# Redesigning an antibody Fv against acetyltransferase PA2271

The target, bacterial acetyltransferase PA2271: MDYRIRTSRDEDAALLPAIERSAGESFRLLPELAWIADAGVAGVDFHRRLIERGSHWLAEDADGQPVGFLAAERCADELHIAELSIAQAHQQQGLGRRLLERAVTYAHASHCRALTLTTFCDVPWNAPFYARLGFQRLTWQEAGERLRAILGHEQEIGFAADSRCAMRLVL

The starting Fv, numbered sequentially along each chain: VH: QITLKESGPTLVKPTQTLTLTCTFSGFSVDTFNVEMSWIRQPPGKALEWLASIDWDDGKWNNPSLKSRLTVTKDTSKNQVVLTMTNMDPVDTATYYCARGFGDRGIRGVLEIWGQGTLVTVSS VL: DIQMTQSPSSLSTSVGDRVTITCRASQDIDDNLAWYQQKPGKAPKLLIYARSFLFSGVASRFSGSGSGTDFTFTISSLQPEDVATYFCQQGYYYPPTFGQGTKLEIK

Predicted starting complex, target first:
């Protein structure tokens, strides 16, 4: 399939929650994480905030329909990936890598020193995927105050203490 | 031991400007994705969201109140300040500050609230 | 703005009874719905977010369900300390909005 990567626009925001919902269906295959498929997704307002800031990208199929997105947030000299979702039917087409490459280009142009994220440590399309793209898993001490706060809040909203990890890609 | 406390005048005359301060402890407003909000509740009525300010100085005001609202933060004092112009008797309400986070499906969700302060607008 | 409509507006029932409160959104909000408890003279307390997830420290007798426009809040076995007004809230669309509230009392 031919896909196109572009910067997201305000009118795209209403289409993005369904993409995240679709991407979450893959977790039903993991018994201990099946609840993720029914967890809340980011609302339209969340996406509009990040689209307005210019750090939000999407993937379109050949018909121009959005099928994936990457939402990021500038945190001083680091670019934090808030969400990367690909609709289930369009997964394993290299779209995650292509969206990340777009975010890396933006981070360079914005003089960021790194990209950061938090993800599931042992889910194949999570930490192992990012590791293959050059992200390094951080220890608690290496994570710094910001990423520790993110991990701490994730535990408050229901994630198991050792299920999530922080990662960094140094540019 | 997170605490939030609203302070300011309890009586305001019509047309005056209300200034309320939320003083908090146990966290920093600059912590990633922290969002501080002001909410009011007229006597016997529903809660109404007024304004929010986030860790990155992003600001959002309720469109129904237009430019009457200004929200600011002072991280060194652990304070968030709401200013509301042109007060009217219909603005009589209990005013709350609250802390939430602005990510994923919990944006706008108010995890911890202050005790509230009643502001009466009358002559 | 997204209008949130709760029913009933008030409810009186006995300790141990199952309590059900409904909330309807004027537009599809997926599952981005929170429930708050407000006791007389007190600030609201978050109970449930994202339709069905209990906030930290909240008793397991509280639950939520639904999706899209129609949501249900349930207390499986009413306790004396549950006397309060209950509000739903959406944050899917800007601005966030609240339901009118349901006042719960014990007979």
């Amino acid at each position: 399939m031919d896909y196109r990567i572009r910067t997201s626009r305000d009118e795209d925001a209403a289409l993005l929650p369904a993409i995240e919902r679709s991407a979450g269906e893959s977790f039903r295959l993991l018994p201990e994480l099946a609840w993720i498929a029914d967890a809340g997704v980011a609302g339209v307002d969340f996406h509009r905030r990040l689209i307005e800031r210019g750090s939000h990208w999407l993937a379109e199929d050949a018909d121009g329909q959005p099928v994936g997105f990457l939402a990021a947030e500038r945190c001083a000299d680091e670019l934090h990936i808030a969400e990367l979702s690909i609709a289930q039917a369009h997964q394993q087409q290299g779209l995650g890598r292509r969206l990340l490459e777009r975010a890396v280009t933006y981070a360079h142009a914005s003089h960021c020193r790194a990209l950061t994220l938090t993800t599931f440590c042992d889910v194949p399309w999570n930490a192992p995927f990012y590791a293959r793209l050059g992200f390094q898993r951080l220890t608690w001490q290496e994570a710094g105050e910001r990423l520790r706060a993110i991990l701490g809040h994730e535990q408050e909203i229901g994630f198991a203490a050792d299920s999530r990890c922080a990662m960094r890609l140094v540019l | 031991q997170i605490t939030l406390k609203e302070s300011g005048p309890t009586l305001v005359k019509p047309t005056q400007t209300l200034t309320l301060t939320c003083t908090f402890s146990g966290f920093s407003v600059d912590t990633f994705n922290v969002e501080m909000s002001w909410i009011r509740q007229p006597p016997g009525k529903a809660l109404e969201w007024l304004a929010s300010i986030d860790w990155d100085d992003g600001k959002w005001n309720n469109p129904s109140l237009k430019s009457r609202l200004t929200v600011t933060k002072d991280t060194s004092k652990n304070q968030v300040v709401l200013t509301m112009t042109n007060m009217d008797p219909v603005d009589t309400a209990t005013y709350y500050c609250a802390r939430g986070f602005g990510d994923r499906g919990i944006r706008g969700v108010l995890e911890i609230w202050g005790q509230g302060t009643l502001v009466t607008v009358s002559s | 703005d997204i209008q949130m409509t709760q029913s009933p507006s008030s409810l009186s029932t006995s300790v141990g009874d199952r309590v059900t409160i409904t909330c309807r959104a004027s537009q599809d909000i997926d599952d981005n719905l929170a429930w708050y408890q407000q006791k007389p003279g007190k600030a609201p307390k978050l109970l449930i977010y994202a339709r069905s997830f209990l906030f930290s420290g909240v008793a397991s007798r509280f639950s939520g369900s639904g999706s899209g426009t129609d949501f249900t809040f349930t207390i499986s076995s009413l306790q004396p300390e549950d006397v309060a007004t209950y509000f739903c809230q959406q944050g899917y669309y800007y601005p966030p909005t609240f339901g009118q509230g349901t006042k719960l009392e014990i007979k």

All structures and effects on binding were predicted by computation, and none was measured in an experiment.

## Trial 1: light-chain p.Tyr93Trp

Light-chain Tyr93, in CDR-L3, rested against target Val44 and was changed to tryptophan. The change was expected to hurt severely, so the starting design remained the parent, the best design so far and the basis for the next trial. The variant could not be placed reliably on the target; perhaps the larger ring did not fit beside Val44.

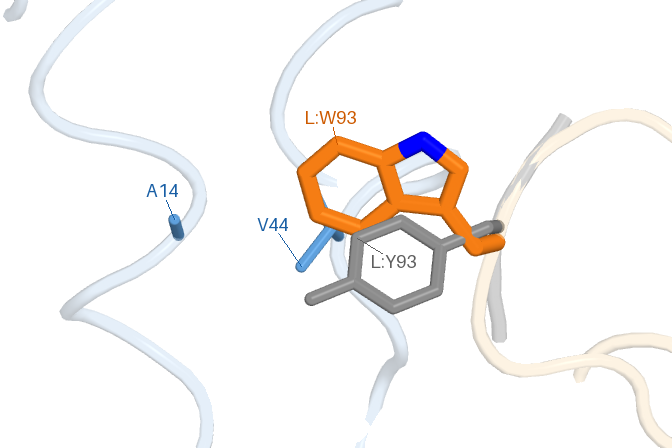
Light-chain p.Tyr93Trp near target Ala14 and Val44, with the old side chain gray, the new one orange and target residues blue. Throughout, dashed lines are the polar contacts of just the one model drawn; the discussion ignores those that don't recur across predictions.

## Trial 2: heavy-chain p.Trp60Tyr

Tyrosine replaced heavy-chain Trp60, a CDR-H2 residue lying against target Arg49. This was expected to help, and the variant became the parent. Tyr60 kept the Arg49 contact and added a hydrogen bond to target Arg53. Tyrosine probably suited these arginines by offering a ring to one and a hydroxyl to the other.

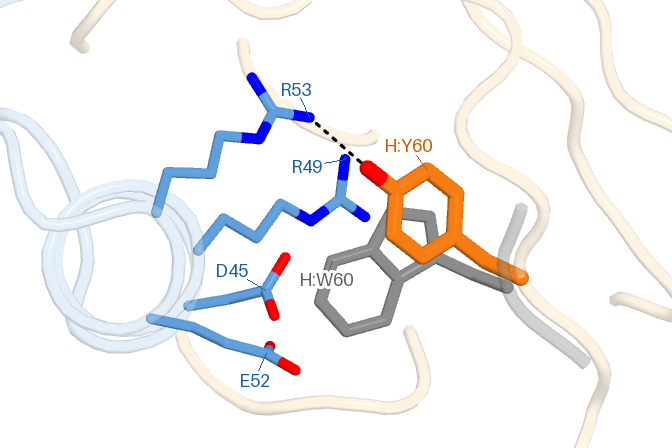
Heavy-chain p.Trp60Tyr with target Asp45, Arg49, Glu52 and Arg53.

## Trial 3: heavy-chain p.Arg107Gln

In CDR-H3, heavy-chain Arg107 leaned on target Phe46 and Arg49, bringing like charges together. Changing it to glutamine was expected to hurt greatly, and the parent was kept. No dependable model of the complex emerged. Removing an apparent repulsion was evidently not enough, possibly because the shorter side chain also gave up packing.

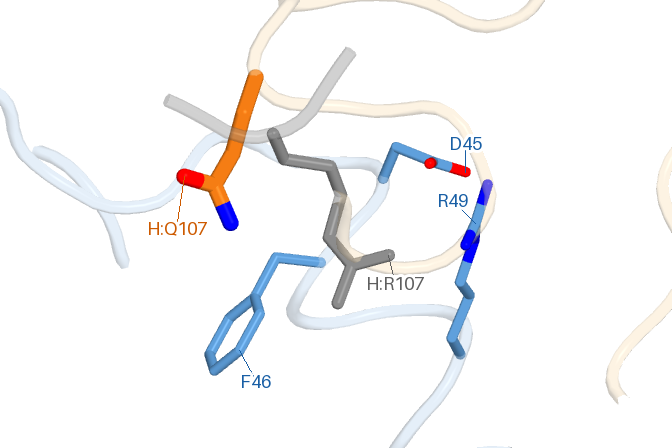
Heavy-chain p.Arg107Gln overlaid on the parent's pose, with target Asp45, Phe46 and Arg49.

## Trial 4: heavy-chain p.Phe101Arg + light-chain p.Tyr92Asn

Heavy-chain Phe101, in CDR-H3, contacted target His153 and became arginine. Light-chain Tyr92, in CDR-L3, became asparagine; it had covered target Pro17, Gly43 and Val44, with backbone hydrogen bonds to Val44 and Asp45. Together the changes were expected to hurt badly, and both were dropped. The binding geometry was uncertain. Lost aromatic packing was a plausible cause, but the blame could not be divided.

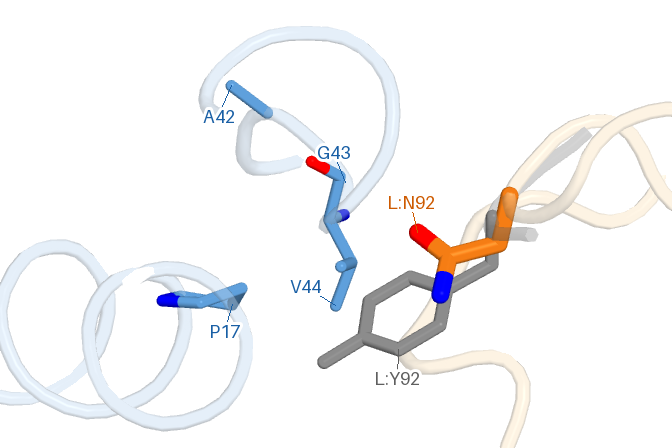
Light-chain p.Tyr92Asn overlaid on the parent's pose, with target Pro17, Gly43 and Val44.

## Trial 5: heavy-chain p.Gly105Arg

Heavy-chain Gly105, in CDR-H3, only grazed target Gly40, Val41 and Ala42. An arginine here was expected to hurt markedly, so glycine stayed. With no trustworthy placement to inspect, one could only suspect that a long, positive side chain was a poor match for these largely nonpolar surroundings.

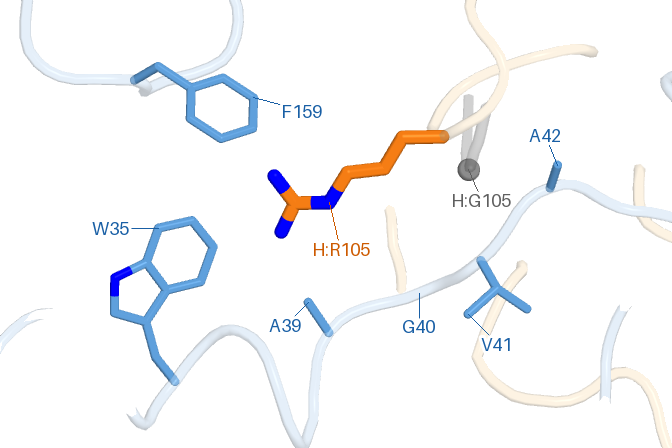
Heavy-chain p.Gly105Arg with target Trp35, Gly40, Val41, Ala42 and Phe159.

## Trial 6: heavy-chain p.Asp103Asn + p.Arg107Tyr

Both changes fell in CDR-H3, where heavy-chain Asp103 hydrogen-bonded to target His153 and heavy-chain Arg107 met target Phe46 and Arg49. The asparagine and tyrosine pair was expected to hurt severely and was discarded. Its contacts could not be established, and either the lost charge at 103 or the rigid ring at 107 might have been responsible.

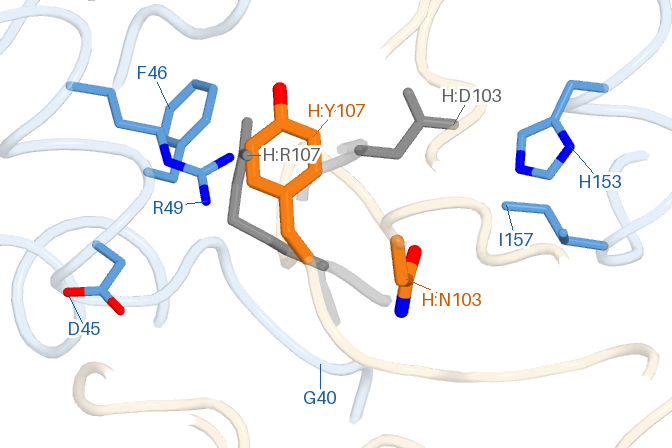
Heavy-chain p.Asp103Asn + p.Arg107Tyr with target Asp45, Phe46, Arg49 and His153.

## Trial 7: heavy-chain p.Phe101Thr

Threonine took the place of heavy-chain Phe101, whose ring lay against target His153. The parent stood, as this change was expected to hurt a great deal. No convincing complex was found. A short, branched side chain probably could not reach the histidine as the ring had.

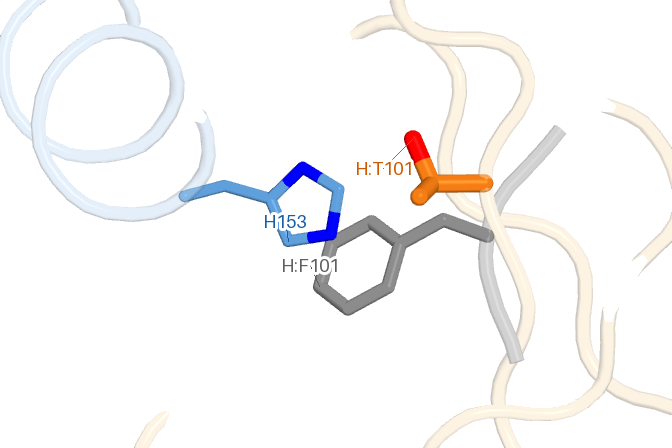
Heavy-chain p.Phe101Thr beside target His153.

## Trial 8: light-chain p.Phe53Leu

Light-chain Phe53, in CDR-L2, sat against target Trp35, Asp38 and Ala39. Leucine in its place was expected to hurt greatly and was not adopted. The variant's position on the target was unresolved, but the result suggested that hydrophobicity alone was insufficient and that a flat ring mattered beside Trp35.

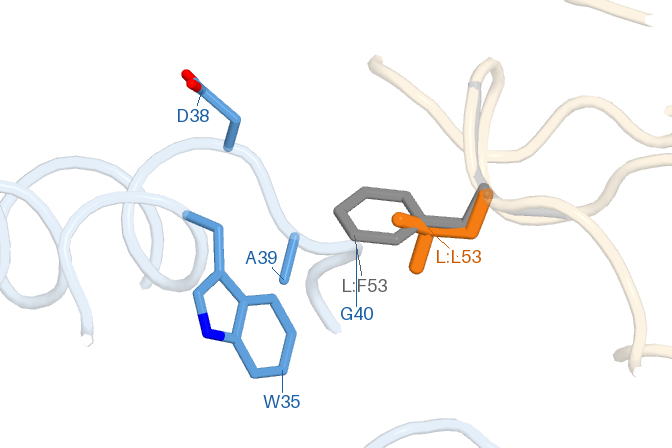
Light-chain p.Phe53Leu overlaid on the parent's pose, with target Trp35, Asp38 and Ala39.

## Trial 9: heavy-chain p.Gly58Tyr + light-chain p.Tyr92Asn

Heavy-chain Gly58, in CDR-H2, had no consistent contact with the target and became tyrosine. Asparagine replaced light-chain Tyr92, which covered target Pro17, Gly43 and Val44. The combination was expected to hurt badly, and neither change was kept. No reliable geometry emerged. Both variants carrying Asn92 thus fared poorly, hinting that the ring mattered, although that change was never tested alone.

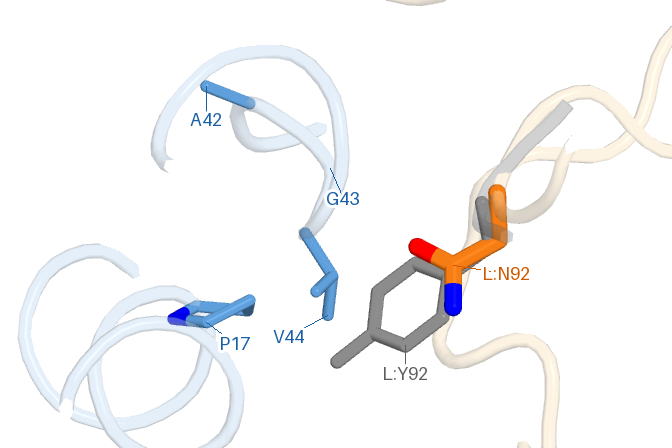
Light-chain p.Tyr92Asn with target Pro17, Ala42, Gly43 and Val44.

## Trial 10: heavy-chain p.Arg104Pro

Heavy-chain Arg104, in CDR-H3, touched target Ala42, formed a salt bridge with Glu83 and hydrogen-bonded to the Ala82 backbone, though it lay near the like charge of target Arg164. Proline was expected to hurt severely, so arginine remained. The complex could not be modelled with confidence. Proline could supply neither polar interaction and may also have distorted the loop.

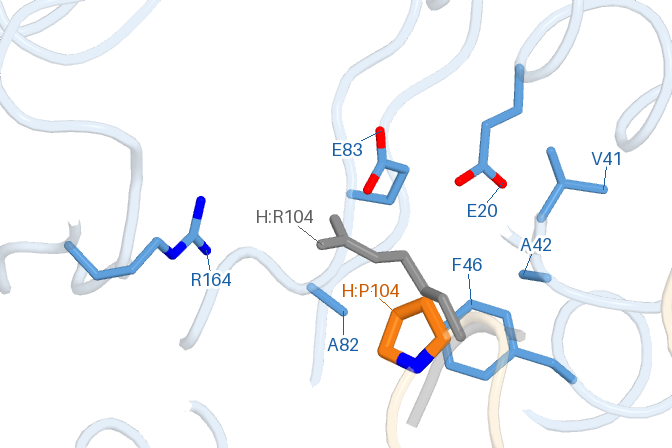
Heavy-chain p.Arg104Pro with target Glu20, Ala42, Ala82, Glu83 and Arg164.

## Trial 11: heavy-chain p.Ile106Met + p.Arg107Gln

Heavy-chain Ile106, in CDR-H3 against target Ile157, became methionine, while its neighbor Arg107, against target Phe46 and Arg49, became glutamine. The pair was expected to help greatly, and both changes entered the parent.

Met106 still contacted Ile157, whereas Gln107 only brushed target Asp45, Phe46 and Arg49. Heavy-chain Arg104 no longer lay close to target Arg164, and light-chain Phe53 lost its contact with target Asp38. Since glutamine alone had fared badly on the same parent in trial 3, its effect depended on position 106. Flexible methionine perhaps let the loop settle with less charge repulsion, but it was never tested alone.

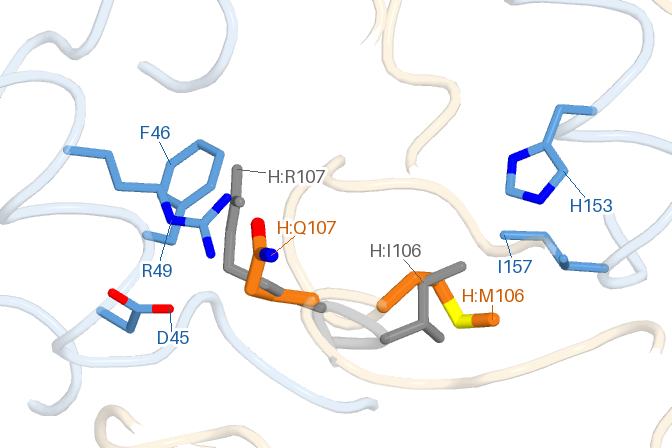
Heavy-chain p.Ile106Met + p.Arg107Gln with target Asp45, Phe46, Arg49, His153 and Ile157.

## Trial 12: light-chain p.Asn32Gln

Light-chain Asn32, in CDR-L1, made glancing contact with target Val41 and Gly43. Lengthening it to glutamine was expected to hurt, and the parent was retained. Yet Gln32 hydrogen-bonded to the Val41 backbone, and light-chain Phe53 regained target Asp38. These contacts did not explain the result.

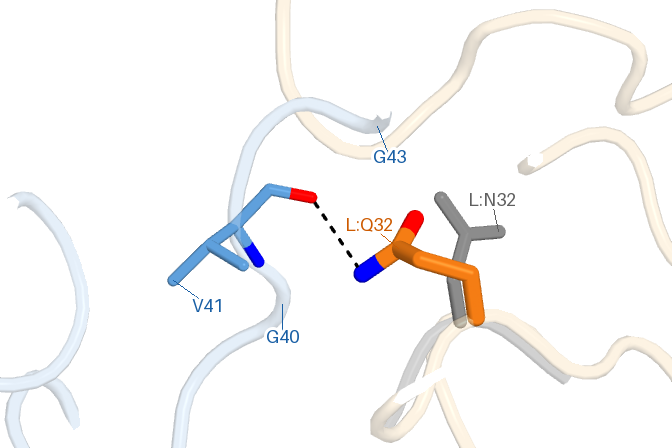
Light-chain p.Asn32Gln with target Gly40, Val41 and Gly43.

## Trial 13: heavy-chain p.Gly58Tyr + p.Gly102Asn

Tyrosine replaced heavy-chain Gly58, which had no steady partner, and asparagine replaced heavy-chain Gly102, a CDR-H3 residue skimming target Phe46. These changes were expected to hurt substantially and were set aside.

Tyr58 lay on target Arg49 and hydrogen-bonded to Glu52, while Asn102 lightly touched target Phe46 and Arg49. Heavy-chain Asp54 switched its salt bridge from target Arg53 to Arg49, and heavy-chain Asp56 took up Arg53. Heavy-chain Glu35 lost its bridge to Arg49, and heavy-chain Trp55 lost its hydrogen bond to target Glu73. Disturbing this network may have cost more than the new contacts returned.

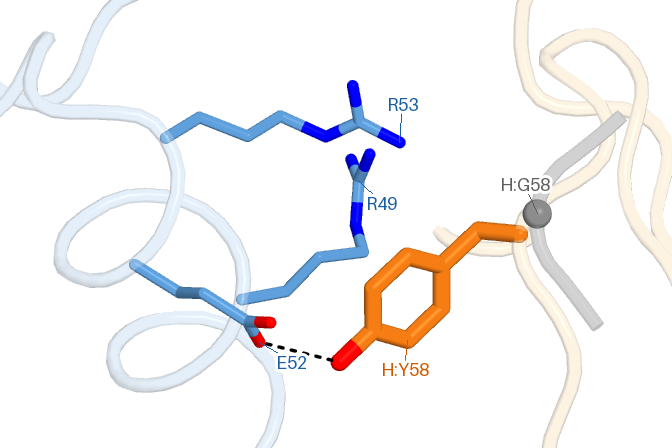
Heavy-chain p.Gly58Tyr with target Arg49, Glu52 and Arg53.

## Trial 14: heavy-chain p.Gly102Asn

Heavy-chain Gly102, in faint contact with target Phe46, was next changed to asparagine by itself. This was expected to hurt, so glycine was kept. Asn102 scarcely reached target Arg49, heavy-chain Trp55 again lost its bond to target Glu73, and heavy-chain Arg104 came close to target Arg164. Glycine probably allowed a loop shape that kept those positive charges apart.

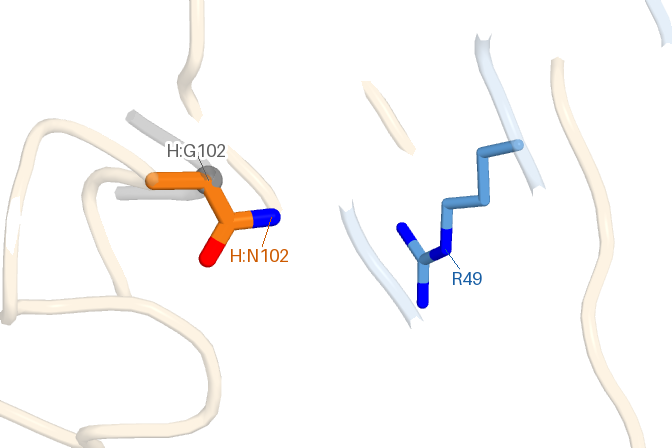
Heavy-chain p.Gly102Asn beside target Arg49.

## Trial 15: heavy-chain p.Gly105Tyr

Heavy-chain Gly105, now just grazing target Val41 and Ala42, became tyrosine. The change was expected to help and was carried forward. Tyr105 nestled against target Ile157 and Phe159 and hydrogen-bonded to Arg164. Heavy-chain Met106 gained contact with target His153, and heavy-chain Gln107 engaged target Asp45 and Phe46, although heavy-chain Arg104 left target Ala42.

Arginine had fared poorly here in trial 5, albeit on an earlier parent. The contrast suggested that chemistry mattered more than size: a neutral ring could cover the hydrophobic patch and bond to Arg164, which a positive side chain would repel.

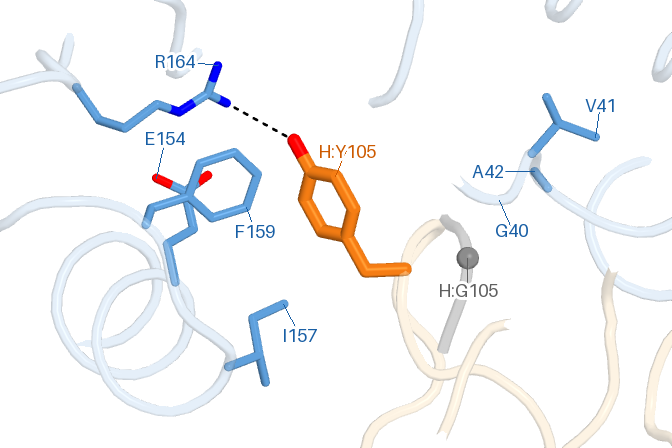
Heavy-chain p.Gly105Tyr with target Val41, Ala42, Ile157, Phe159 and Arg164.

## Trial 16: heavy-chain p.Phe101Arg

Arginine replaced heavy-chain Phe101 against target His153, this time as the only change. It was expected to hurt, leaving the parent in place. Arg101 still lay on His153 and added a hydrogen bond to it. Despite gains elsewhere, heavy-chain Phe32, Trp55 and Arg104 lost packing against target His80, Cys75 and Glu83, respectively. Taken with the threonine result, this suggested that phenylalanine best seated the heavy chain.

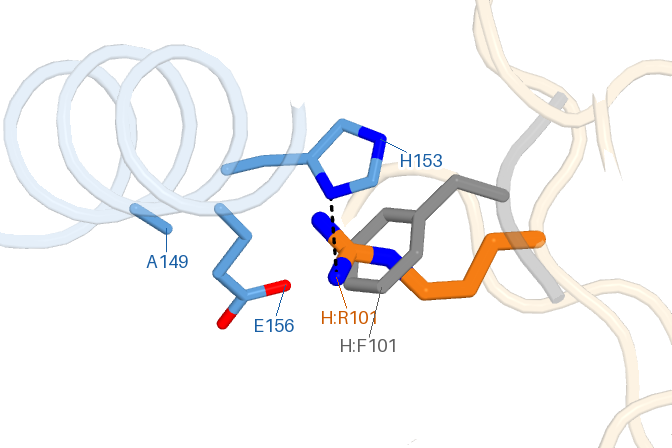
Heavy-chain p.Phe101Arg with target Ala149, His153 and Glu156.

## Trial 17: heavy-chain p.Gly58Tyr

Heavy-chain Gly58, still without a regular target contact, was changed to tyrosine alone. The added ring was expected to hurt and was not retained. Tyr58 contacted target Arg49, Glu52 and Arg53, with a hydrogen bond to Glu52. Heavy-chain Asp54 and Asp56 now paired with Arg49, but Asp54 gave up Arg53, and heavy-chain Glu35 and Tyr60 lost their hold on Arg49. As in trial 13, the ring seemed to displace a better arrangement.

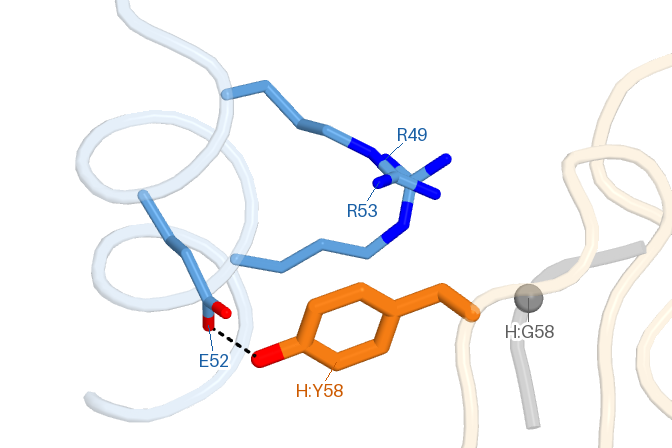
Heavy-chain p.Gly58Tyr near target Arg49, Glu52 and Arg53.

## What this target wanted from a binder

The best design came from trial 15 and carried heavy-chain p.Trp60Tyr + p.Gly105Tyr + p.Ile106Met + p.Arg107Gln, with the light chain unchanged. Relative to the start, these changes were expected to help greatly, and the interface was predicted with confidence.

The final sequence: VH: QITLKESGPTLVKPTQTLTLTCTFSGFSVDTFNVEMSWIRQPPGKALEWLASIDWDDGKYNNPSLKSRLTVTKDTSKNQVVLTMTNMDPVDTATYYCARGFGDRYMQGVLEIWGQGTLVTVSS VL: DIQMTQSPSSLSTSVGDRVTITCRASQDIDDNLAWYQQKPGKAPKLLIYARSFLFSGVASRFSGSGSGTDFTFTISSLQPEDVATYFCQQGYYYPPTFGQGTKLEIK

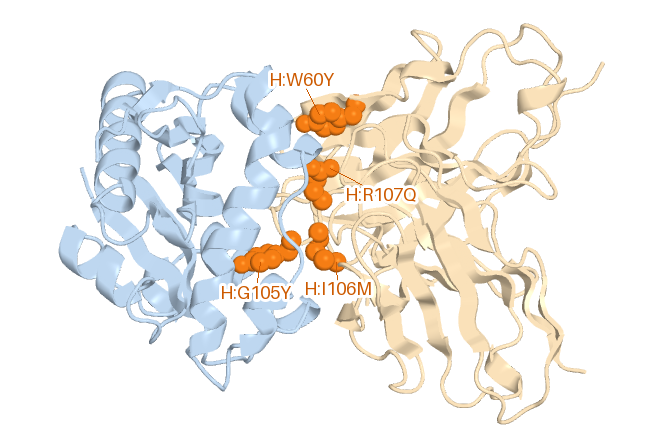
The whole final complex, with the target pale blue, the binder pale orange and side chains differing from the start as orange spheres.

In heavy-chain CDR-H3, the predictions favored aromatic Phe101 on target His153, neutral Tyr105 against target Ile157, Phe159 and Arg164, and positive Arg104 bridging target Glu20 and Glu83. They favored flexible Met106 and neutral Gln107 as a pair.

Target Arg49 and Arg53 were best met by acidic heavy-chain Glu35 and Asp54, together with the ring and hydroxyl of Tyr60. Heavy-chain Phe32 and Trp55 covered target Glu73 and Cys75, and light-chain Asp30 and Asp31 paired with target Arg21, though these were never varied. The predictions also favored keeping the light chain's rings: Phe53 on target Trp35, and Tyr93 and probably Tyr92 around target Val44.

They disfavored resizing those rings, placing arginine at heavy-chain 101 or 105, threonine at 101 or proline at 104, and filling heavy-chain Gly58 with tyrosine or Gly102 with asparagine. An added hydrogen bond did not by itself improve predicted binding, especially when established contacts were lost in exchange.